# Substitutions in a minibinder against a pyridoxamine 5'-phosphate oxidase N-terminal domain-containing protein

The target was a bacterial pyridoxamine 5'-phosphate oxidase N-terminal domain-containing protein.

Target sequence: MKTTIDSTIKQYINQSVLCWLATLDEDHFPNVSPKEMFTCIDDKTLLIANIASPNSVRNIRVHNKVCVSFIDVFVQKGYKVKGIARIIEKNDIDFETKAGIIKSLFTDKFPIHELIEIEVQKIALIQAPSYVLFPEITAEEQIESAKQTYHKQL

Starting binder sequence: GELSPKVKKLLKEVRKDYDKLSKKFEAKAGSLSIKDFMKIGARLFNISEPLEYADSPDFANSSYSEEEKLEMLKQAMDVIRNSKIDNLN

All structures and binding outcomes described here were computed by a predictive model, not measured.

## 1. P to A at position 50 and N to D at position 87

The first mutant changed P to A at position 50, in the binder's second helix, and N to D at position 87, in a loop near its C-terminus. The starting design could not be placed reliably on the target, so neither original residue had assignable contacts.

The pair was predicted to improve binding by a large margin, and this mutant became the best design so far. A50 rested against target P54, while D87 made no lasting contact. Proline lacks the amide hydrogen needed for helical hydrogen bonding, so alanine may have regularized the helix while offering a small nonpolar surface to the target. Neither substitution was tested alone, so the gain belonged to the pair.

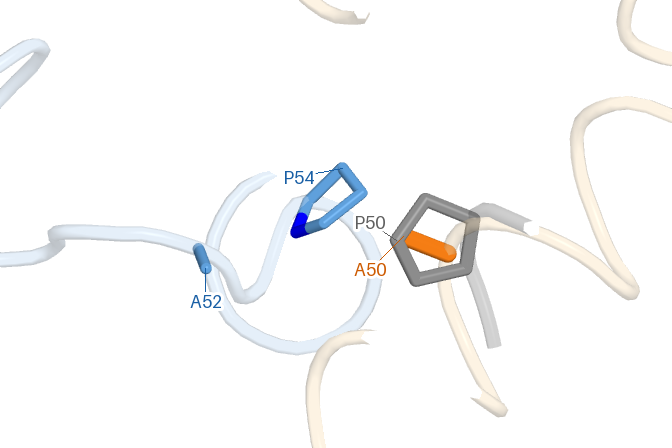
P to A at binder position 50 with target A52 and P54; in close-ups, the old side chain is gray, the new one orange and target residues blue. Each close-up shows one of several predicted models, with close polar atoms joined by dashes; some don't hold up in repeat predictions, and the text doesn't count them.

## 2. N to H at position 82 and K to S at position 84

This mutant combined N to H at position 82, in the fourth helix, with K to S at position 84, in the following loop. N82 had lain against target F110, and K84 had no persistent partner.

The predicted verdict on the pair was essentially unchanged binding, and it was not kept. H82 contacted target K109 and F110 and formed a hydrogen bond to the K109 backbone, while S84 remained unengaged. The added hydrogen bond brought no evident benefit, perhaps because it only replaced one to water.

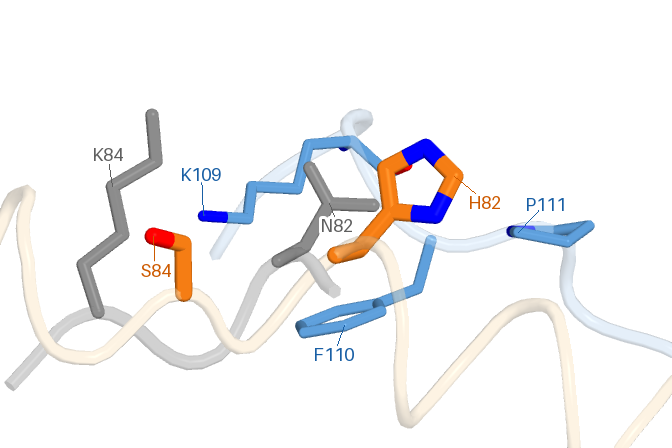
N to H at position 82 and K to S at position 84, with target K109, F110 and P111.

## 3. S to T at position 83

The substitution S to T at position 83 added a methyl group in the loop after the fourth helix. S83 had made no consistent contact with the target.

The computed change in binding was negligible, and serine was retained. T83 only grazed target F110, presumably too lightly to matter in this design.

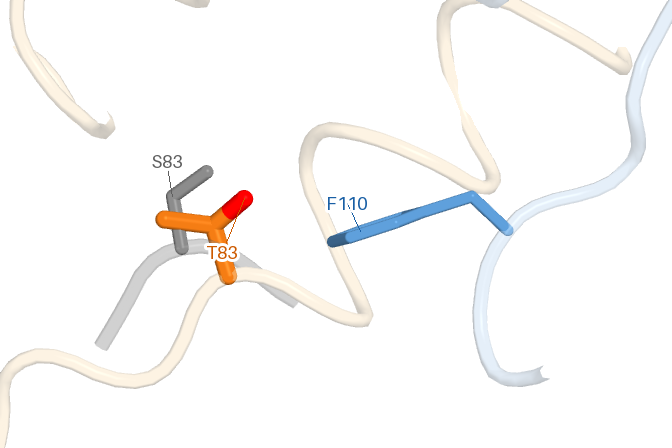
S to T at position 83, with target F110.

## 4. Y to F at position 53

The substitution Y to F at position 53 removed a hydroxyl group from a residue of the second helix. Y53 had packed against target R58.

The substitution made essentially no difference to predicted binding and was not carried forward. F53 kept the contact with R58. Aromatic rings can lie favorably against an arginine side chain, and the result suggested that the hydroxyl contributed little here.

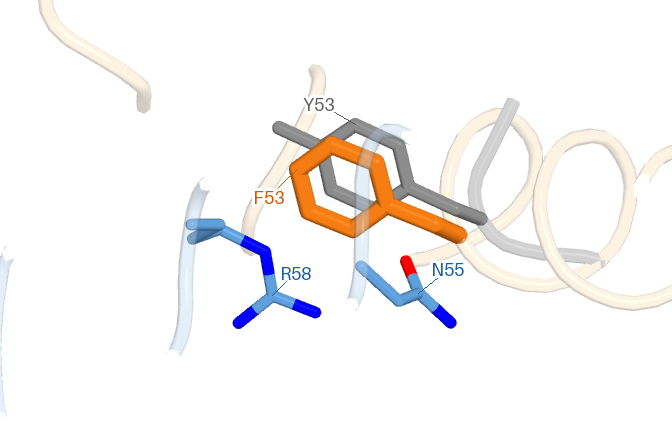
Y to F at position 53, with target N55 and R58.

## 5. E to M at position 49 and Y to L at position 53

Two residues one turn apart in the second helix were changed, E to M at position 49 and Y to L at position 53. E49 had lightly brushed target N31 and N55, and Y53 had lain against target R58.

The modelled verdict was greatly reduced binding, and the mutant was discarded. It no longer had a dependable position on the target. Leucine removed the ring facing R58, and methionine put a nonpolar side chain beside polar asparagines. Either change, or both, could have caused the loss.

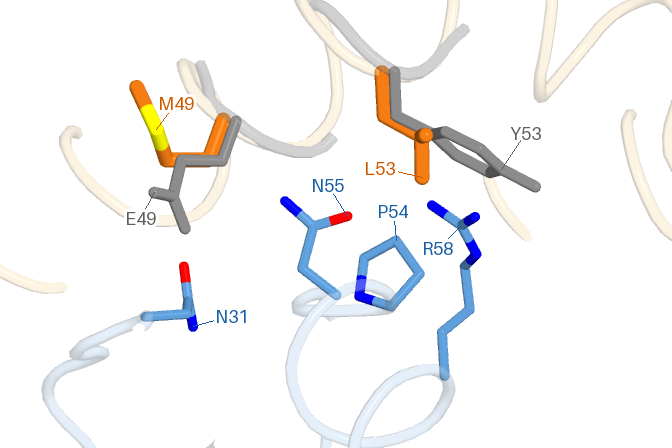
E to M at position 49 and Y to L at position 53, with target N31, P54, N55 and R58.

## 6. V to D at position 79

The substitution V to D at position 79 introduced a negative charge into the fourth helix. V79 had made nonpolar contacts with target I51, A52 and F110.

The predicted change in binding was an increase, and the mutant became the best design so far. D79 stayed against A52 and formed a hydrogen bond with target H113. Elsewhere, the backbone of binder E49 gained a hydrogen bond to target N55, although binder D58 came near the similarly charged target D27. A carboxylate suits a histidine partner, and this directional bond may have settled the binder in a way that outweighed the reduced nonpolar contact.

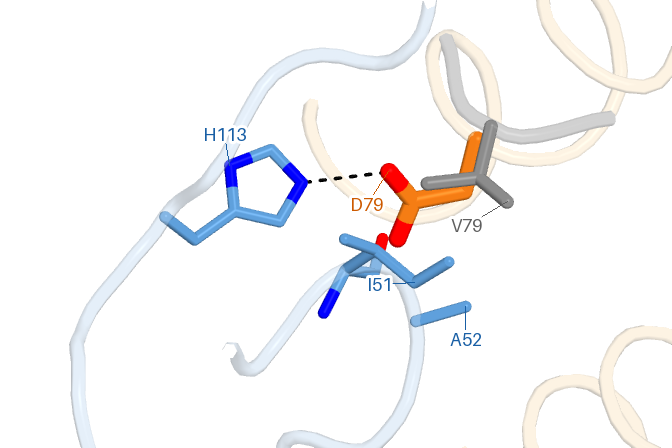
V to D at position 79, with target I51, A52 and H113 and the earlier binder superimposed on the new pose.

## 7. S to T at position 83

The substitution S to T at position 83 was next made in the design carrying D79. In that design, S83 already lay at the margin of target F110.

Here threonine was predicted to improve binding, and it was carried forward in the best design so far. T83 still touched F110 only lightly, so the contacts did not explain the gain. The contrast with mutant 3 suggested that the effect depended on the surrounding design, although variation between predictions could not be excluded.

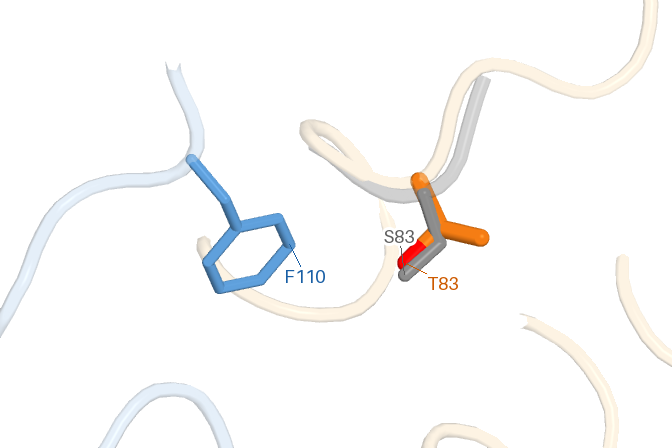
S to T at position 83 in the design carrying D79, with target F110.

## 8. S to K at position 33

The substitution S to K at position 33 placed a positive charge in the loop between the first two helices. S33 had no regular partner on the target.

The computed verdict was unchanged binding, and the substitution was set aside. K33 found no partner either, and its charge was probably too remote to matter.

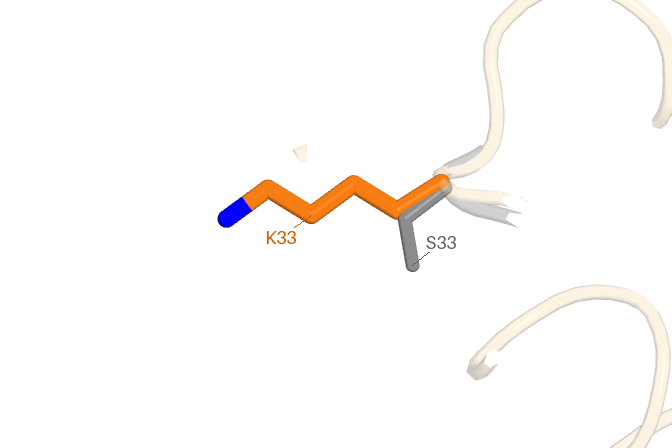
S to K at position 33, with no target residue near enough to be drawn.

## 9. R to K at position 81

This mutant changed R to K at position 81, in the fourth helix. Although close in sequence to the interface residues D79 and N82, R81 had not engaged the target.

No appreciable change in binding was predicted, and arginine remained. K81 preserved the charge and also stayed clear of the target, consistent with a position outside the binding face.

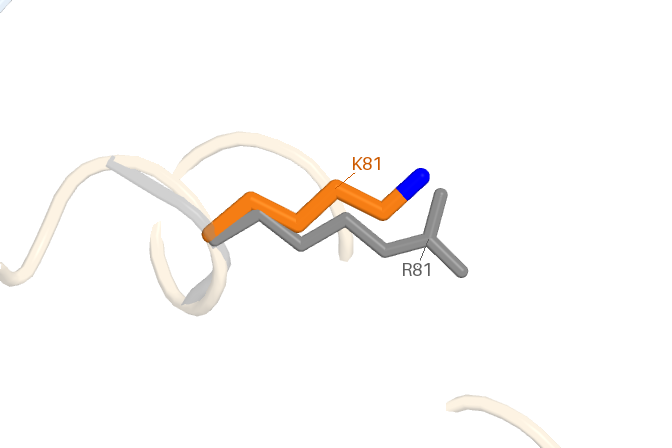
R to K at position 81, with no target residue near enough to be drawn.

## 10. F to I at position 45 and E to L at position 49

This mutant altered the second helix by F to I at position 45 and E to L at position 49. F45 had packed against target P34, and E49 had bonded through its backbone to target N55.

The pair was expected to impair binding severely and was rejected. No reliable binding arrangement was obtained. Isoleucine lacks the flat ring that fits well against proline, and leucine made position 49 nonpolar, as methionine had in mutant 5. Because the bond to N55 came from the backbone, any effect of leucine on it would have been indirect. The two contributions could not be separated.

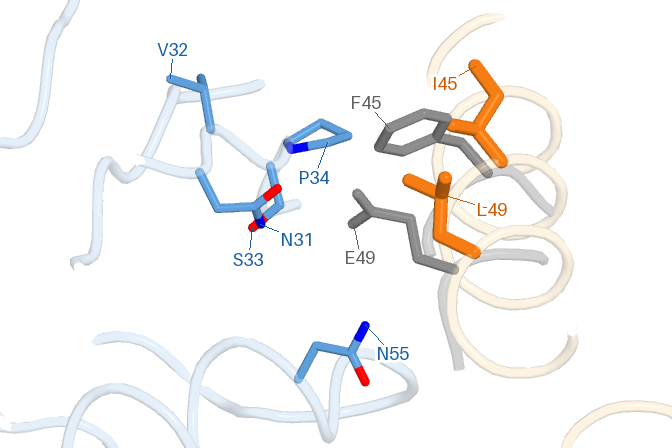
F to I at position 45 and E to L at position 49, with target N31, V32, S33, P34 and N55 and the mutant superimposed on the earlier pose.

## 11. G to K at position 30 and S to K at position 33

This mutant combined G to K at position 30, in the first helix, with S to K at position 33, in the adjoining loop. Neither original residue had held a contact with the target.

The predicted verdict was much the same binding, and neither substitution was adopted. Both lysines remained off the interface, which probably explained why the added charge had so little effect.

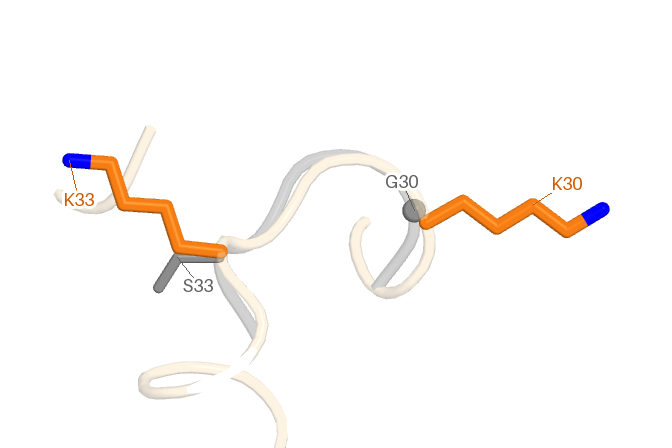
G to K at position 30 and S to K at position 33, with no target residue near enough to be drawn.

## 12. F to Y at position 25

The substitution F to Y at position 25 added a hydroxyl group to an aromatic residue of the first helix. F25 had made no sustained contact with the target.

The modelled change in binding was minimal, and phenylalanine was kept. Y25 did not engage the target either, and its similar ring probably preserved any packing within the binder.

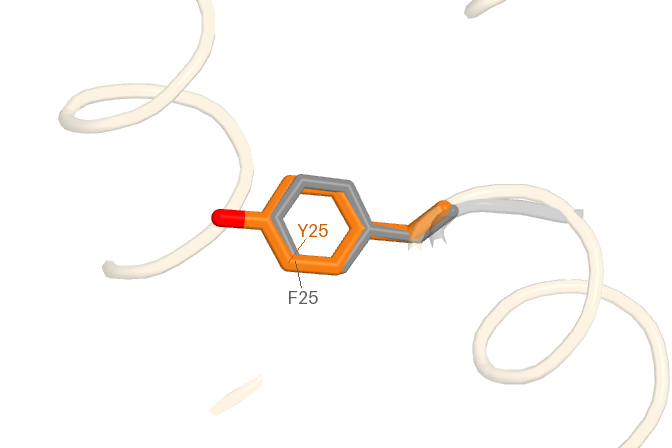
F to Y at position 25, with no target residue near enough to be drawn.

## 13. T to V at position 83

The substitution T to V at position 83 exchanged the hydroxyl of this loop residue for a methyl group. T83 had skimmed target F110.

Valine left predicted binding about the same, and threonine stayed. V83 made the same marginal contact, while binder R43 gained packing against target E36 and I51 without evident benefit. With D79 present, the branched shape shared by threonine and valine appeared to matter more than the hydroxyl.

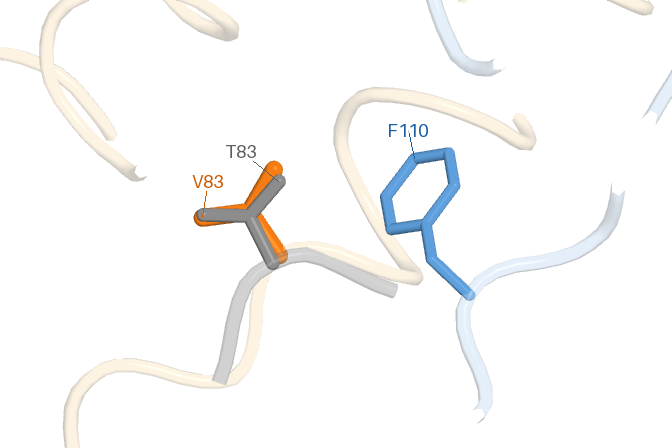
T to V at position 83, with target F110.

## 14. F to Y at position 25 and R to K at position 81

This mutant combined F to Y at position 25, in the first helix, with R to K at position 81, in the fourth. Both original residues had been outside the interface.

The computed verdict was again unchanged binding, and the pair was not retained. Neither new side chain formed a stable target contact, and these conservative substitutions appeared as neutral together as they had been separately.

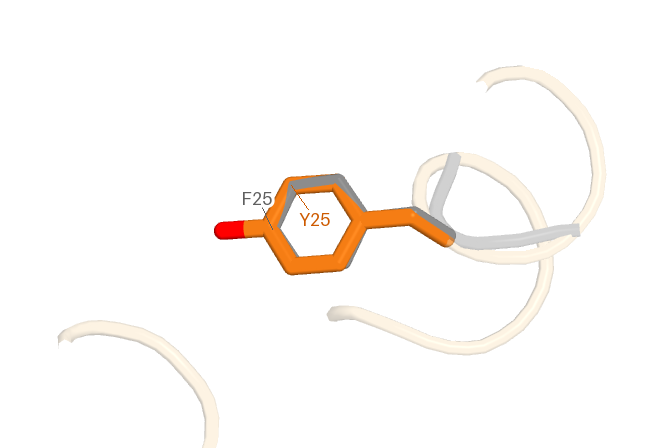
F to Y at position 25, with no target residue near enough to be drawn.

## 15. Y to N at position 53

The substitution Y to N at position 53 placed a short polar side chain in the second helix. Y53 had rested against target R58.

The predicted change in binding was a large decrease, and tyrosine was retained. N53 lost the contact with R58 and only brushed target N55, and the backbone hydrogen bond from binder E49 to N55 disappeared. Since phenylalanine had been tolerated and the leucine-containing mutant had not, an aromatic ring probably helped hold this part of the helix against the target.

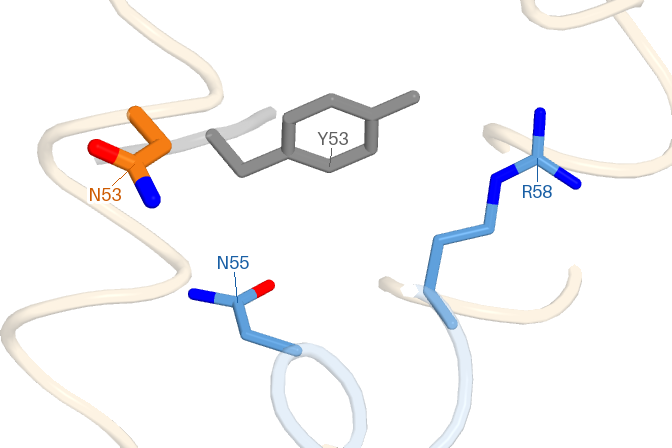
Y to N at position 53, with target N55 and R58.

## The best design and the target's preferences

The best design overall was mutant 7, which carried A50, D79, T83 and D87. It had a confidently modelled interface and was predicted to bind far better than the starting design.

Final binder sequence: GELSPKVKKLLKEVRKDYDKLSKKFEAKAGSLSIKDFMKIGARLFNISEALEYADSPDFANSSYSEEEKLEMLKQAMDDIRNTKIDDLN

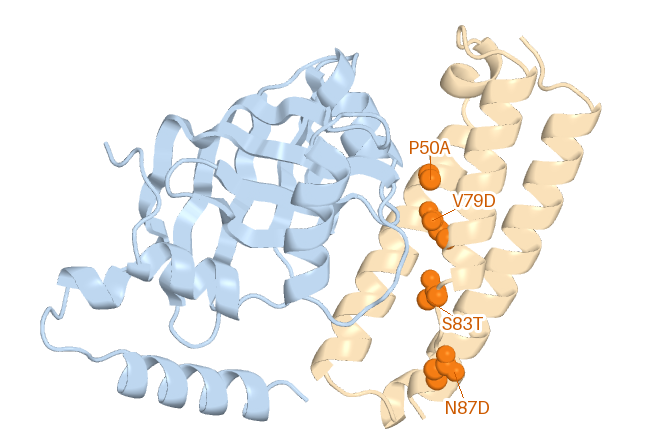
The final complex, with the target in pale blue, the binder in pale orange and side chains that differ from the start as orange spheres.

The second helix carried most of the modelled interface. Binder K35, M38 and A42 covered the nonpolar patch at target V17 and L18, and binder A42, F45 and N46 surrounded target P34, with N46 bonding to its backbone. Binder K39 lay against target E36, R43 formed salt bridges with target E36 and D108, and I47 met target A52. In the fourth helix, Q75 and D79 contacted target H113, while D79 and N82 lay against target F110. Apart from F45, D79 and N82, these positions were not varied, so their roles rested on the structure alone.

The predictions favored an aromatic ring at binder position 53 against target R58 and an aspartate at position 79 to bond with target H113. They also favored alanine at position 50 beside target P54, although it was tested only with D87, and a small branched residue at position 83 once D79 was present. They argued against a short polar residue at position 53 and, on the evidence of double mutants only, against nonpolar residues at position 49 or the loss of the ring at position 45. The approach of binder D58 to the acidic target E26 and D27 remained a possible liability, and the substitutions tried at positions 25, 30, 33 and 81, away from the interface, offered no predicted gain.